A leucine in an exposed loop lies at the center of this site on an LpdD-like chaperone-like domain-containing protein from Eubacteriales. The binder is a helical miniprotein of 71 residues. All structures and binding changes here are a model's predictions, not observations.

Target sequence: MKFHRVLLFTTIQMDITPVGDDIHILLTGGDNHRIGCTAFSVPRTADPSEALADSLDEELDQAAVDADSIQCDTTVIKSDDNADASFCAYVAENIARQTGQRTLCTGGVYVDDPDEHQLDKLYENIDEMIQDWANFLTD

Starting binder: SNYTEEEALALLKDAAELYAIEKEKHGGKPKKAVEKVVEKYGDKLKEAREIMKDEYGKYTDEELFELLLQQ

Modelled complex:
Amino acid sequence: MKFHRVLLFTTIQMDITPVGDDIHILLTGGDNHRIGCTAFSVPRTADPSEALADSLDEELDQAAVDADSIQCDTTVIKSDDNADASFCAYVAENIARQTGQRTLCTGGVYVDDPDEHQLDKLYENIDEMIQDWANFLTD
Amino acid sequence: SNYTEEEALALLKDAAELYAIEKEKHGGKPKKAVEKVVEKYGDKLKEAREIMKDEYGKYTDEELFELLLQQ
Repeated sequence: MKFHRVLLFTTIQMDITPVGDDIHILLTGGDNHRIGCTAFSVPRTADPSEALADSLDEELDQAAVDADSIQCDTTVIKSDDNADASFCAYVAENIARQTGQRTLCTGGVYVDDPDEHQLDKLYENIDEMIQDWANFLTD
Repeated sequence: SNYTEEEALALLKDAAELYAIEKEKHGGKPKKAVEKVVEKYGDKLKEAREIMKDEYGKYTDEELFELLLQQ
């Protein structure tokens, strides 16, 4: 399932493919589409006995468990010295948290020296593509 | 064309946002702000404007950016 967004300074795409119970995402953007980074996010349910061992107060621990009810262990591999792994990690972790499924995001978004506004627009448009995908799943 | 109408409109709104940022940098001067947007993104702006010409073709770049910022 493919999504894209057109911005002034680039175009970004997400290609989302189920792999059994897992999810693969190819995230690309800019002029040089390549796999510069890989992020694998594995969701886990907080272990109630482990959480209790870390807490002196069960009420505080319950509040922390509610805030962290879906935690992910994310591994990042950069295969390109200039690759920004933040986008792949962001996508993998957000989809893993939303679905409870192991999520692999590969690729990269290549924007030359992006300013704060450009970064905000990139994350905003990534969030919109994730939402478009979520909407298709509940259709 | 390379863009749908929805994409062209999104590009024009993005250009209007950049125009507002550039205008703030240049003492609120609209013509200088338009100049900065066109200098960097003029080709995309021209293409988006062609796609949307039935809706917005009567406006200058400055007028269009001010209109879109009011939304």

That leucine, target Leu8, is surrounded by binder Leu11, Asp14, Ala15, Tyr41 and Lys44. To one side, binder Tyr3 and Glu7 meet target Val6. To the other, binder Asp14, Glu17, Ile21 and Tyr41 reach a target helix carrying His117, Gln118 and Lys121. Each variant is made from the reference, meaning the best design so far, and is compared with it.

## Variant 1: Glu7 and Lys44

Swapping glutamate 7 to threonine and lysine 44 to leucine is predicted to impair binding severely. Binder Glu7, in helix 1, hydrogen-bonds to target His4, while Lys44, in helix 3, hydrogen-bonds to the backbone of target Leu7 and Leu8. Threonine is shorter and leucine's side chain is nonpolar, so either swap could explain why the model cannot place this variant reliably.

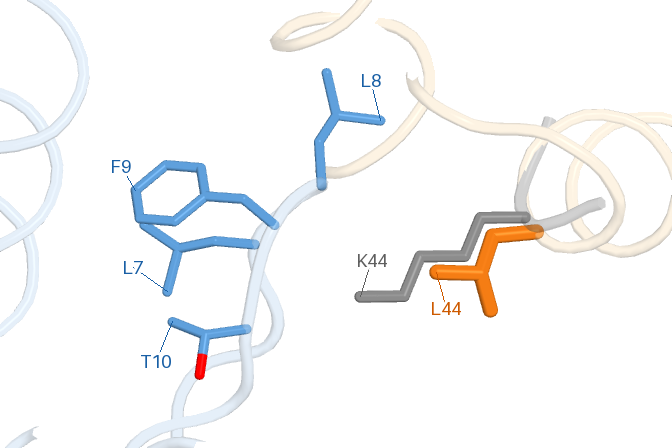
Lysine 44 to leucine, overlaid on the reference pose, with the old side chain gray, the new one orange and target Leu7, Leu8, Phe9 and Thr10 blue. In every panel, a dashed line is a polar contact in that particular model; the text goes by what most predictions agree on, which may be fewer bonds.

## Variant 2: Tyr3

Tyrosine 3 to glutamate is expected to hurt badly. The tyrosine, in the binder's opening loop, rests against target Val6, and with glutamate no convincing complex forms. A carboxylate is probably a poor substitute for an aromatic ring beside a nonpolar valine.

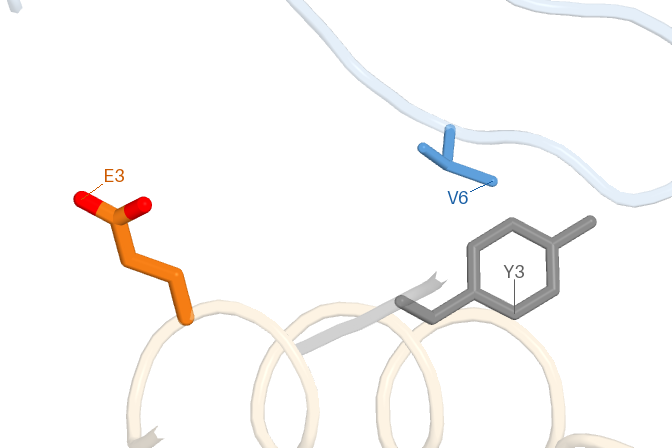
Tyrosine 3 to glutamate, overlaid on the reference pose beside target Val6.

## Variant 3: Ala15 and Arg49

Together, alanine 15 to serine and arginine 49 to lysine are predicted to improve binding, and both carry forward. Binder Ala15 sits against target Leu8, which the serine only grazes. Position 49, in helix 3, stays positive and has no lasting target contact either way. These contacts do not explain the gain, and neither swap can be credited alone.

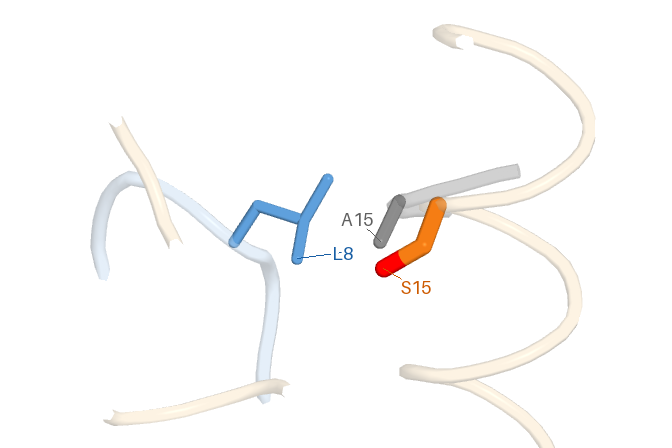
Alanine 15 to serine beside target Leu8.

## Variant 4: Ala48

With alanine 48 to threonine, the design is less likely to bind, by the model. Neither residue engages the target from this helix 3 position, but nearby Lys44 loses its hydrogen bond to the target's Leu8 backbone. Binder Lys40 gains a salt bridge to target Asp115, apparently too little compensation. The branched threonine may disturb the helix that positions Lys44.

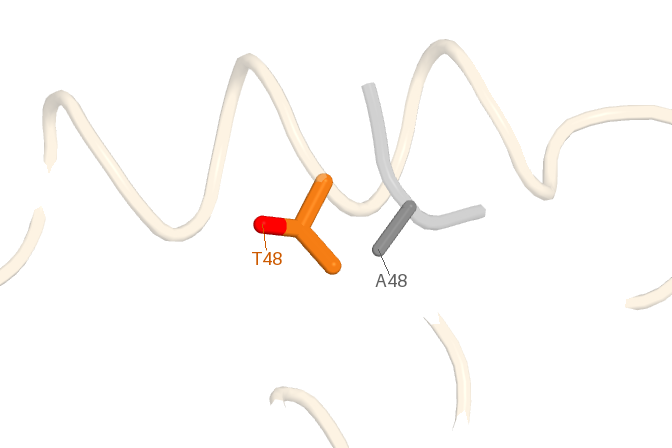
Alanine 48 to threonine, with no target residue close enough to draw.

## Variant 5: Glu17

Glutamate 17 to tryptophan is predicted to destabilize the complex greatly. In the reference, this helix 1 glutamate forms a salt bridge with target Lys121, whereas the variant has no dependable placement. Loss of the charge pair is a likely cause, and the bulky indole may also be hard to accommodate.

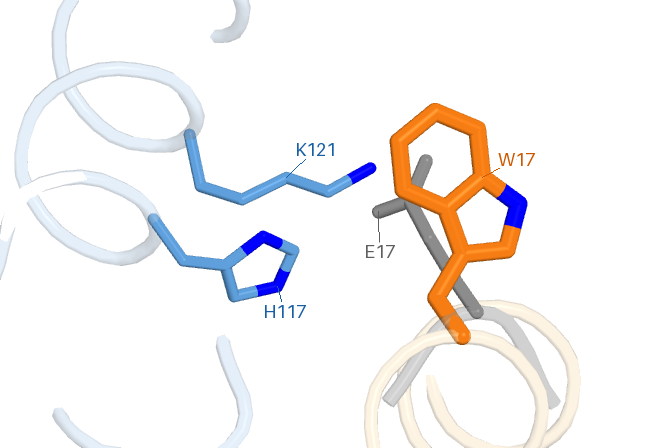
Glutamate 17 to tryptophan near target His117 and Lys121.

## Variant 6: Tyr41 and Lys44

Changing tyrosine 41 to arginine and lysine 44 to arginine is predicted to be very harmful. Tyr41 extends from a binder loop to lie against target Leu8 and Phe9, close to where Lys44 holds the target backbone. The variant's docking is uncertain. Arginine may cover that nonpolar patch poorly, or its broad tip may not fit where lysine's does, despite the shared charge.

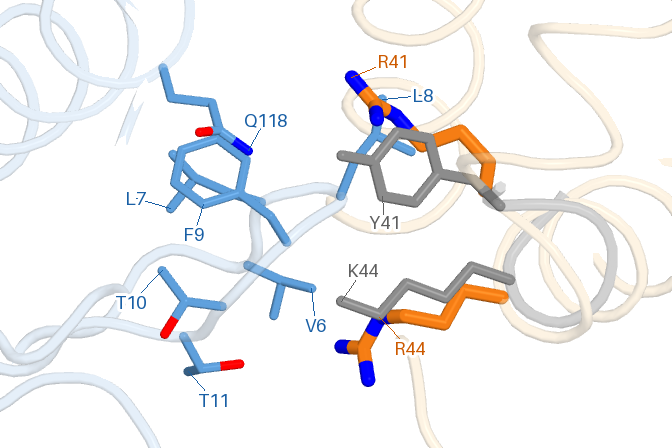
Tyrosine 41 to arginine and lysine 44 to arginine, overlaid on the reference pose near target Leu7, Leu8, Phe9 and Gln118.

## Variant 7: Gly27

Glycine 27 to glutamate is expected to help, and this variant becomes the reference. Neither residue keeps contact with the target from this binder loop, so the interface offers no explanation. Glutamate adds negative charge and restricts the backbone more than glycine, either of which might act indirectly.

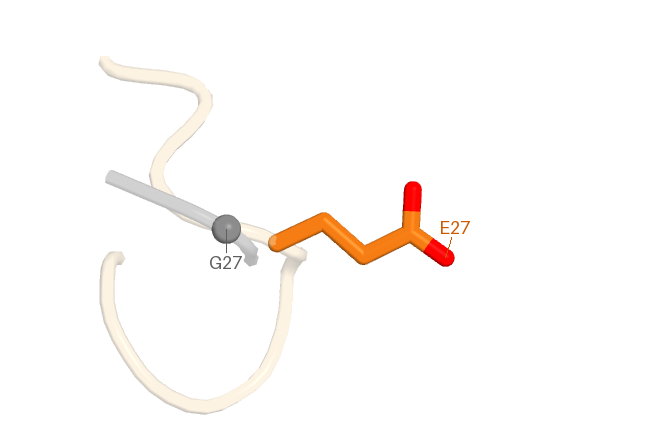
Glycine 27 to glutamate, with no target residue within drawing range.

## Variant 8: Lys13

Lysine 13 to arginine is predicted to be harmless but brings no clear gain, so the reference keeps lysine. Although it lies in helix 1 among interface residues, position 13 makes no persistent target contact with either side chain. Keeping the same charge there plausibly changes little.

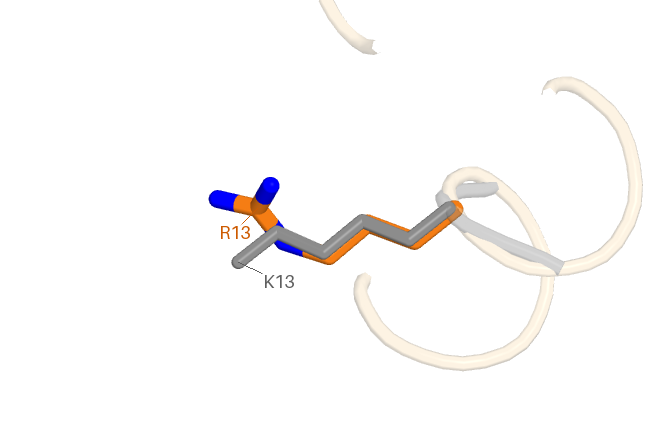
Lysine 13 to arginine, with no target residue near enough to show.

## Variant 9: Tyr41 and Lys44

The pairing of tyrosine 41 to alanine with lysine 44 to aspartate is predicted to impair binding sharply. No trustworthy bound arrangement emerges. Alanine removes the ring that covers target Leu8 and Phe9, while aspartate puts a negative charge where lysine donates hydrogen bonds to the target backbone. Both are plausible causes, and this variant cannot separate them.

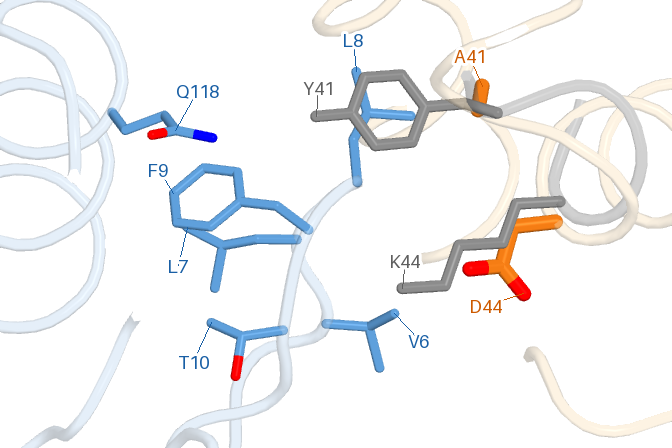
Tyrosine 41 to alanine and lysine 44 to aspartate, overlaid on the reference pose near target Leu7, Leu8, Phe9 and Gln118.

## Variant 10: Leu11

By the model, leucine 11 to aspartate makes the design far less likely to bind. Binder Leu11 reaches from helix 1 to nestle against target Val6, Leu7 and Leu8, and the aspartate version cannot be docked with confidence. Burying a short, charged side chain here would presumably cost both hydrophobic packing and favorable interactions with water.

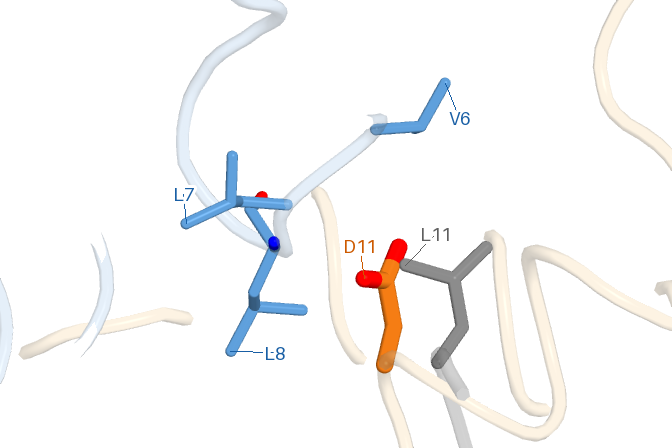
Leucine 11 to aspartate beside target Val6, Leu7 and Leu8.

## Variant 11: Val38

Valine 38 to threonine is expected to make little difference, and it is not carried forward. This helix 2 position has no sustained contact with the target before or after. Threonine has nearly the shape of valine, which may be why the binder tolerates it.

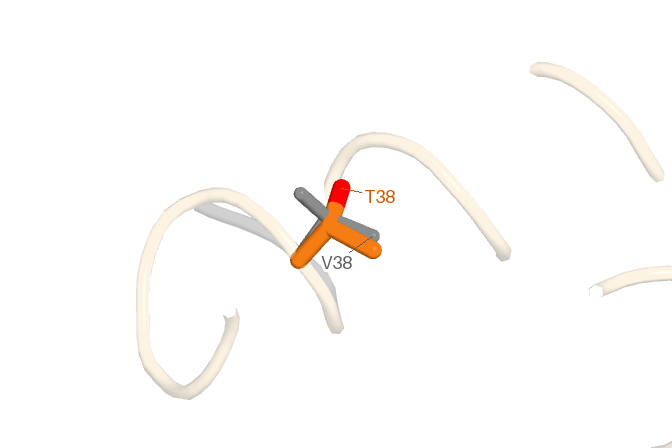
Valine 38 to threonine, with the target too distant to draw.

## Variant 12: Tyr41

Tyrosine 41 to phenylalanine is predicted to destabilize the complex substantially. Only the hydroxyl is removed, and the ring still lies against target Leu8 and Phe9, so the contacts do not account for the loss. Tyr41 hydrogen-bonds to target Gln118 in the starting design, but that bond is not a regular feature of the current reference. The hydroxyl appears to matter, though its role is unclear.

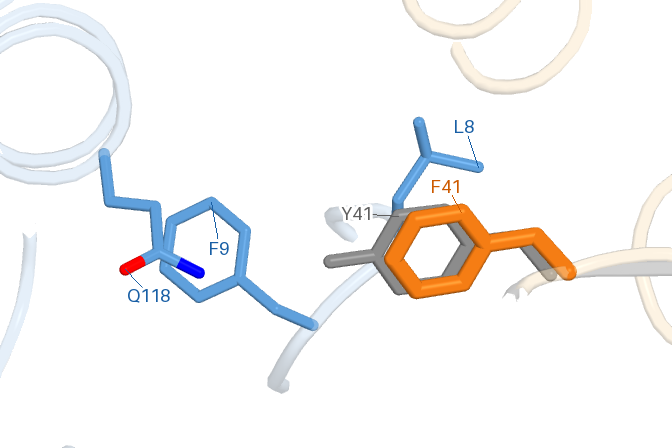
Tyrosine 41 to phenylalanine with target Leu8, Phe9 and Gln118.

## Variant 13: Asp14 and Glu17

Combining aspartate 14 to glutamate with glutamate 17 to lysine is expected to hurt a great deal. Both original binder acids form salt bridges with target Lys121, and Asp14 also touches target Leu8. The model settles on no clear complex for the variant. Lysine at 17 could repel Lys121, while the longer acid at 14 could misalign its own salt bridge.

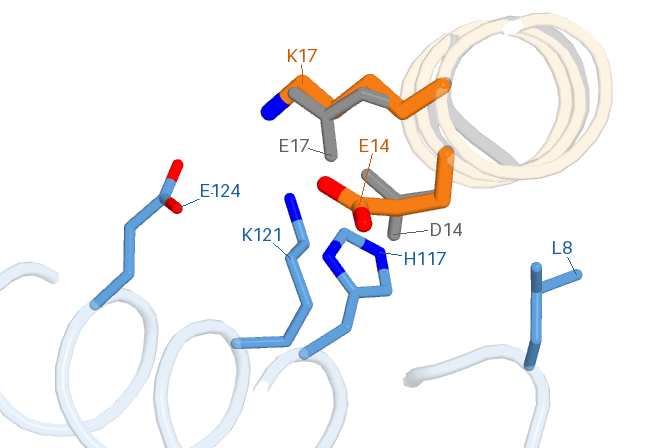
Aspartate 14 to glutamate and glutamate 17 to lysine, overlaid on the reference pose near target Leu8, His117, Lys121 and Glu124.

## Variant 14: Lys44

On its own, lysine 44 to methionine is predicted to be highly harmful, leaving the binder's placement unresolved. Methionine resembles the lysine stem that leans on target Leu8, but lacks the charged amino group that bonds to the backbone of Leu7 and Leu8. This suggests that nonpolar contact alone is insufficient here.

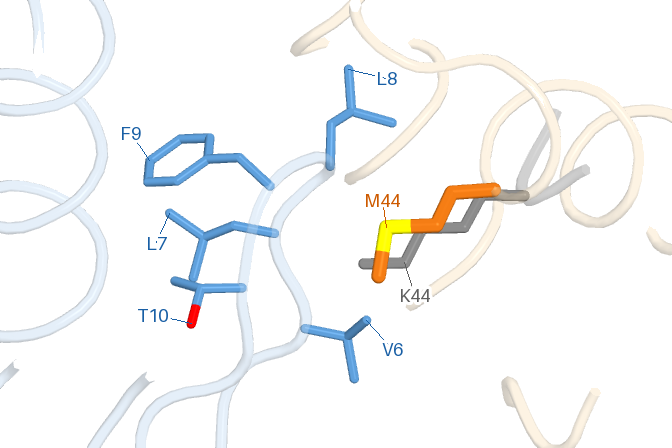
Lysine 44 to methionine beside the target segment from Val6 to Thr10.

## Variant 15: Lys40

Lysine 40 to proline is predicted to stabilize the complex, and it joins the reference. Neither residue holds a contact with the target, so any benefit is probably indirect. Proline restricts backbone motion and may steady the binder loop that presents the neighboring Tyr41.

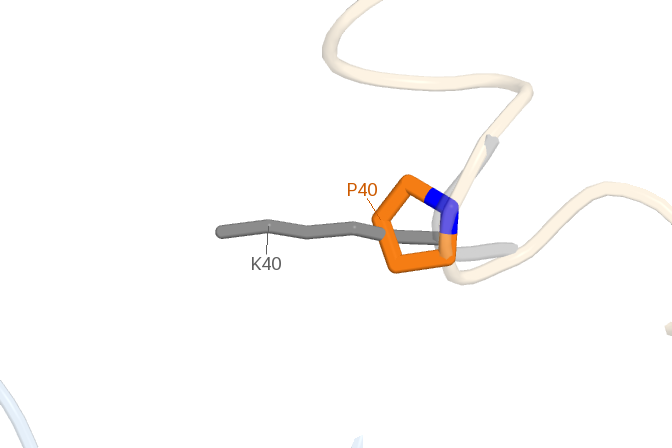
Lysine 40 to proline, with no target residue close enough to appear.

## Variant 16: Glu7 and Ile21

Glutamate 7 to histidine plus isoleucine 21 to tyrosine is predicted to impair binding heavily. Binder His7 merely brushes target His4 and Val6, without glutamate's hydrogen bond, and Tyr3 loses its contact with Val6. Farther along helix 1, Tyr21 meets target His117 as isoleucine does, and binder Leu18 now joins it. The weakened contacts cluster around position 7, but the larger residue at 21 could also be shifting the helix.

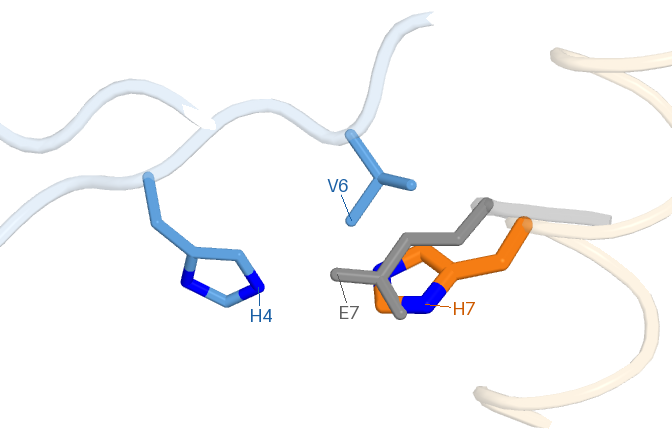
Glutamate 7 to histidine near target His4 and Val6.

## Variant 17: Leu11 and Glu17

A design carrying leucine 11 to glutamine and glutamate 17 to alanine is much less likely to bind, by the model, which finds no credible way to seat it. Glutamine brings a polar amide to the hydrophobic patch of target Val6, Leu7 and Leu8. Alanine removes an acid that pairs with target Lys121 and, in this reference, also rests on His117. Either loss might be enough.

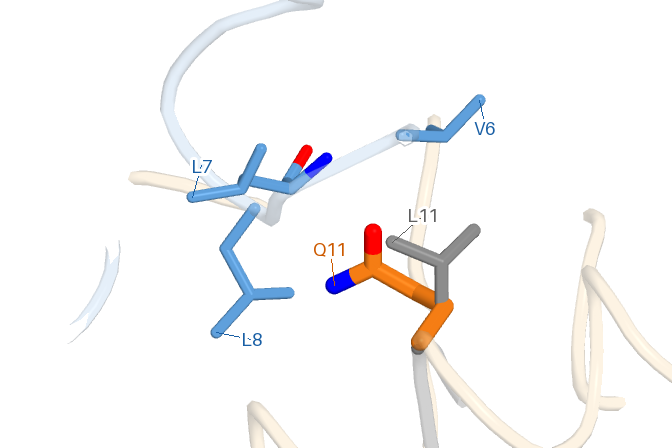
Leucine 11 to glutamine, overlaid on the reference pose beside target Val6, Leu7 and Leu8.

## Variant 18: Lys44

Lysine 44 to tyrosine is expected to hurt severely, and its bound geometry is unreliable. Tyrosine can donate a hydrogen bond, but its rigid, neutral side chain probably cannot reproduce lysine's approach to the backbone of target Leu7 and Leu8.

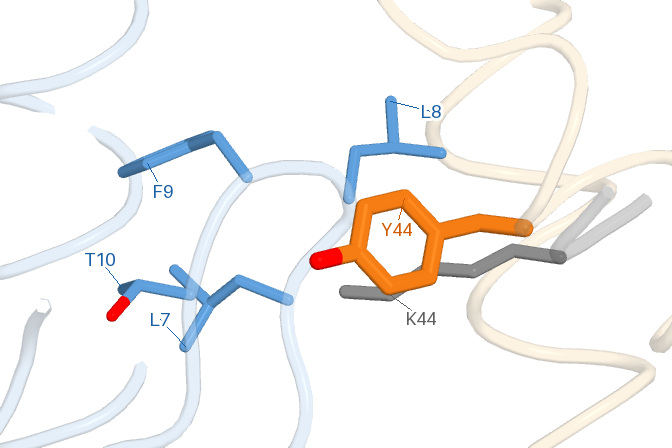
Lysine 44 to tyrosine near target Leu7, Leu8, Phe9 and Thr10.

## The resulting design

The best design is variant 15, which is predicted to improve binding greatly over the start. It carries alanine 15 to serine, glycine 27 to glutamate, lysine 40 to proline and arginine 49 to lysine.

Final binder: SNYTEEEALALLKDSAELYAIEKEKHEGKPKKAVEKVVEPYGDKLKEAKEIMKDEYGKYTDEELFELLLQQ

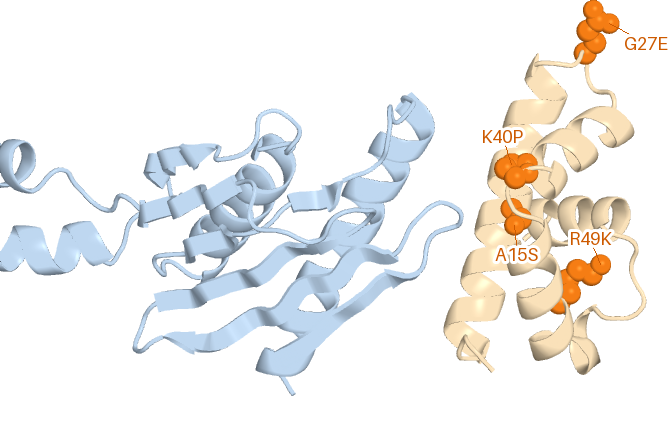
The whole final complex, with the target pale blue, the binder pale orange and the side chains that differ from the start as orange spheres.

## What this target wants

The predictions favor hydrophobic cover for the target stretch from Val6 to Phe9, bordered by specific polar contacts. In the confidently modelled final interface, the binder supplies that cover with an aromatic ring at 3, leucine at 11 and tyrosine at 41, where even phenylalanine falls well short. Lysine at 44 offers a flexible, positive donor to the backbone of target Leu7 and Leu8. Acids at 14 and 17 pair with target Lys121, glutamate at 7 bonds to target His4, and isoleucine at 21 meets target His117. The preferences at 7, 14 and 21 are less certain, since those positions change only in paired swaps.

The predictions disfavor acids at binder positions 3 and 11, losing the acid at 17, replacing Tyr41 or Lys44, and threonine at 48. They favor keeping the main contact residues and varying those at or beyond the edge of the interface, especially in the binder's loops, as with glutamate at 27 and proline at 40.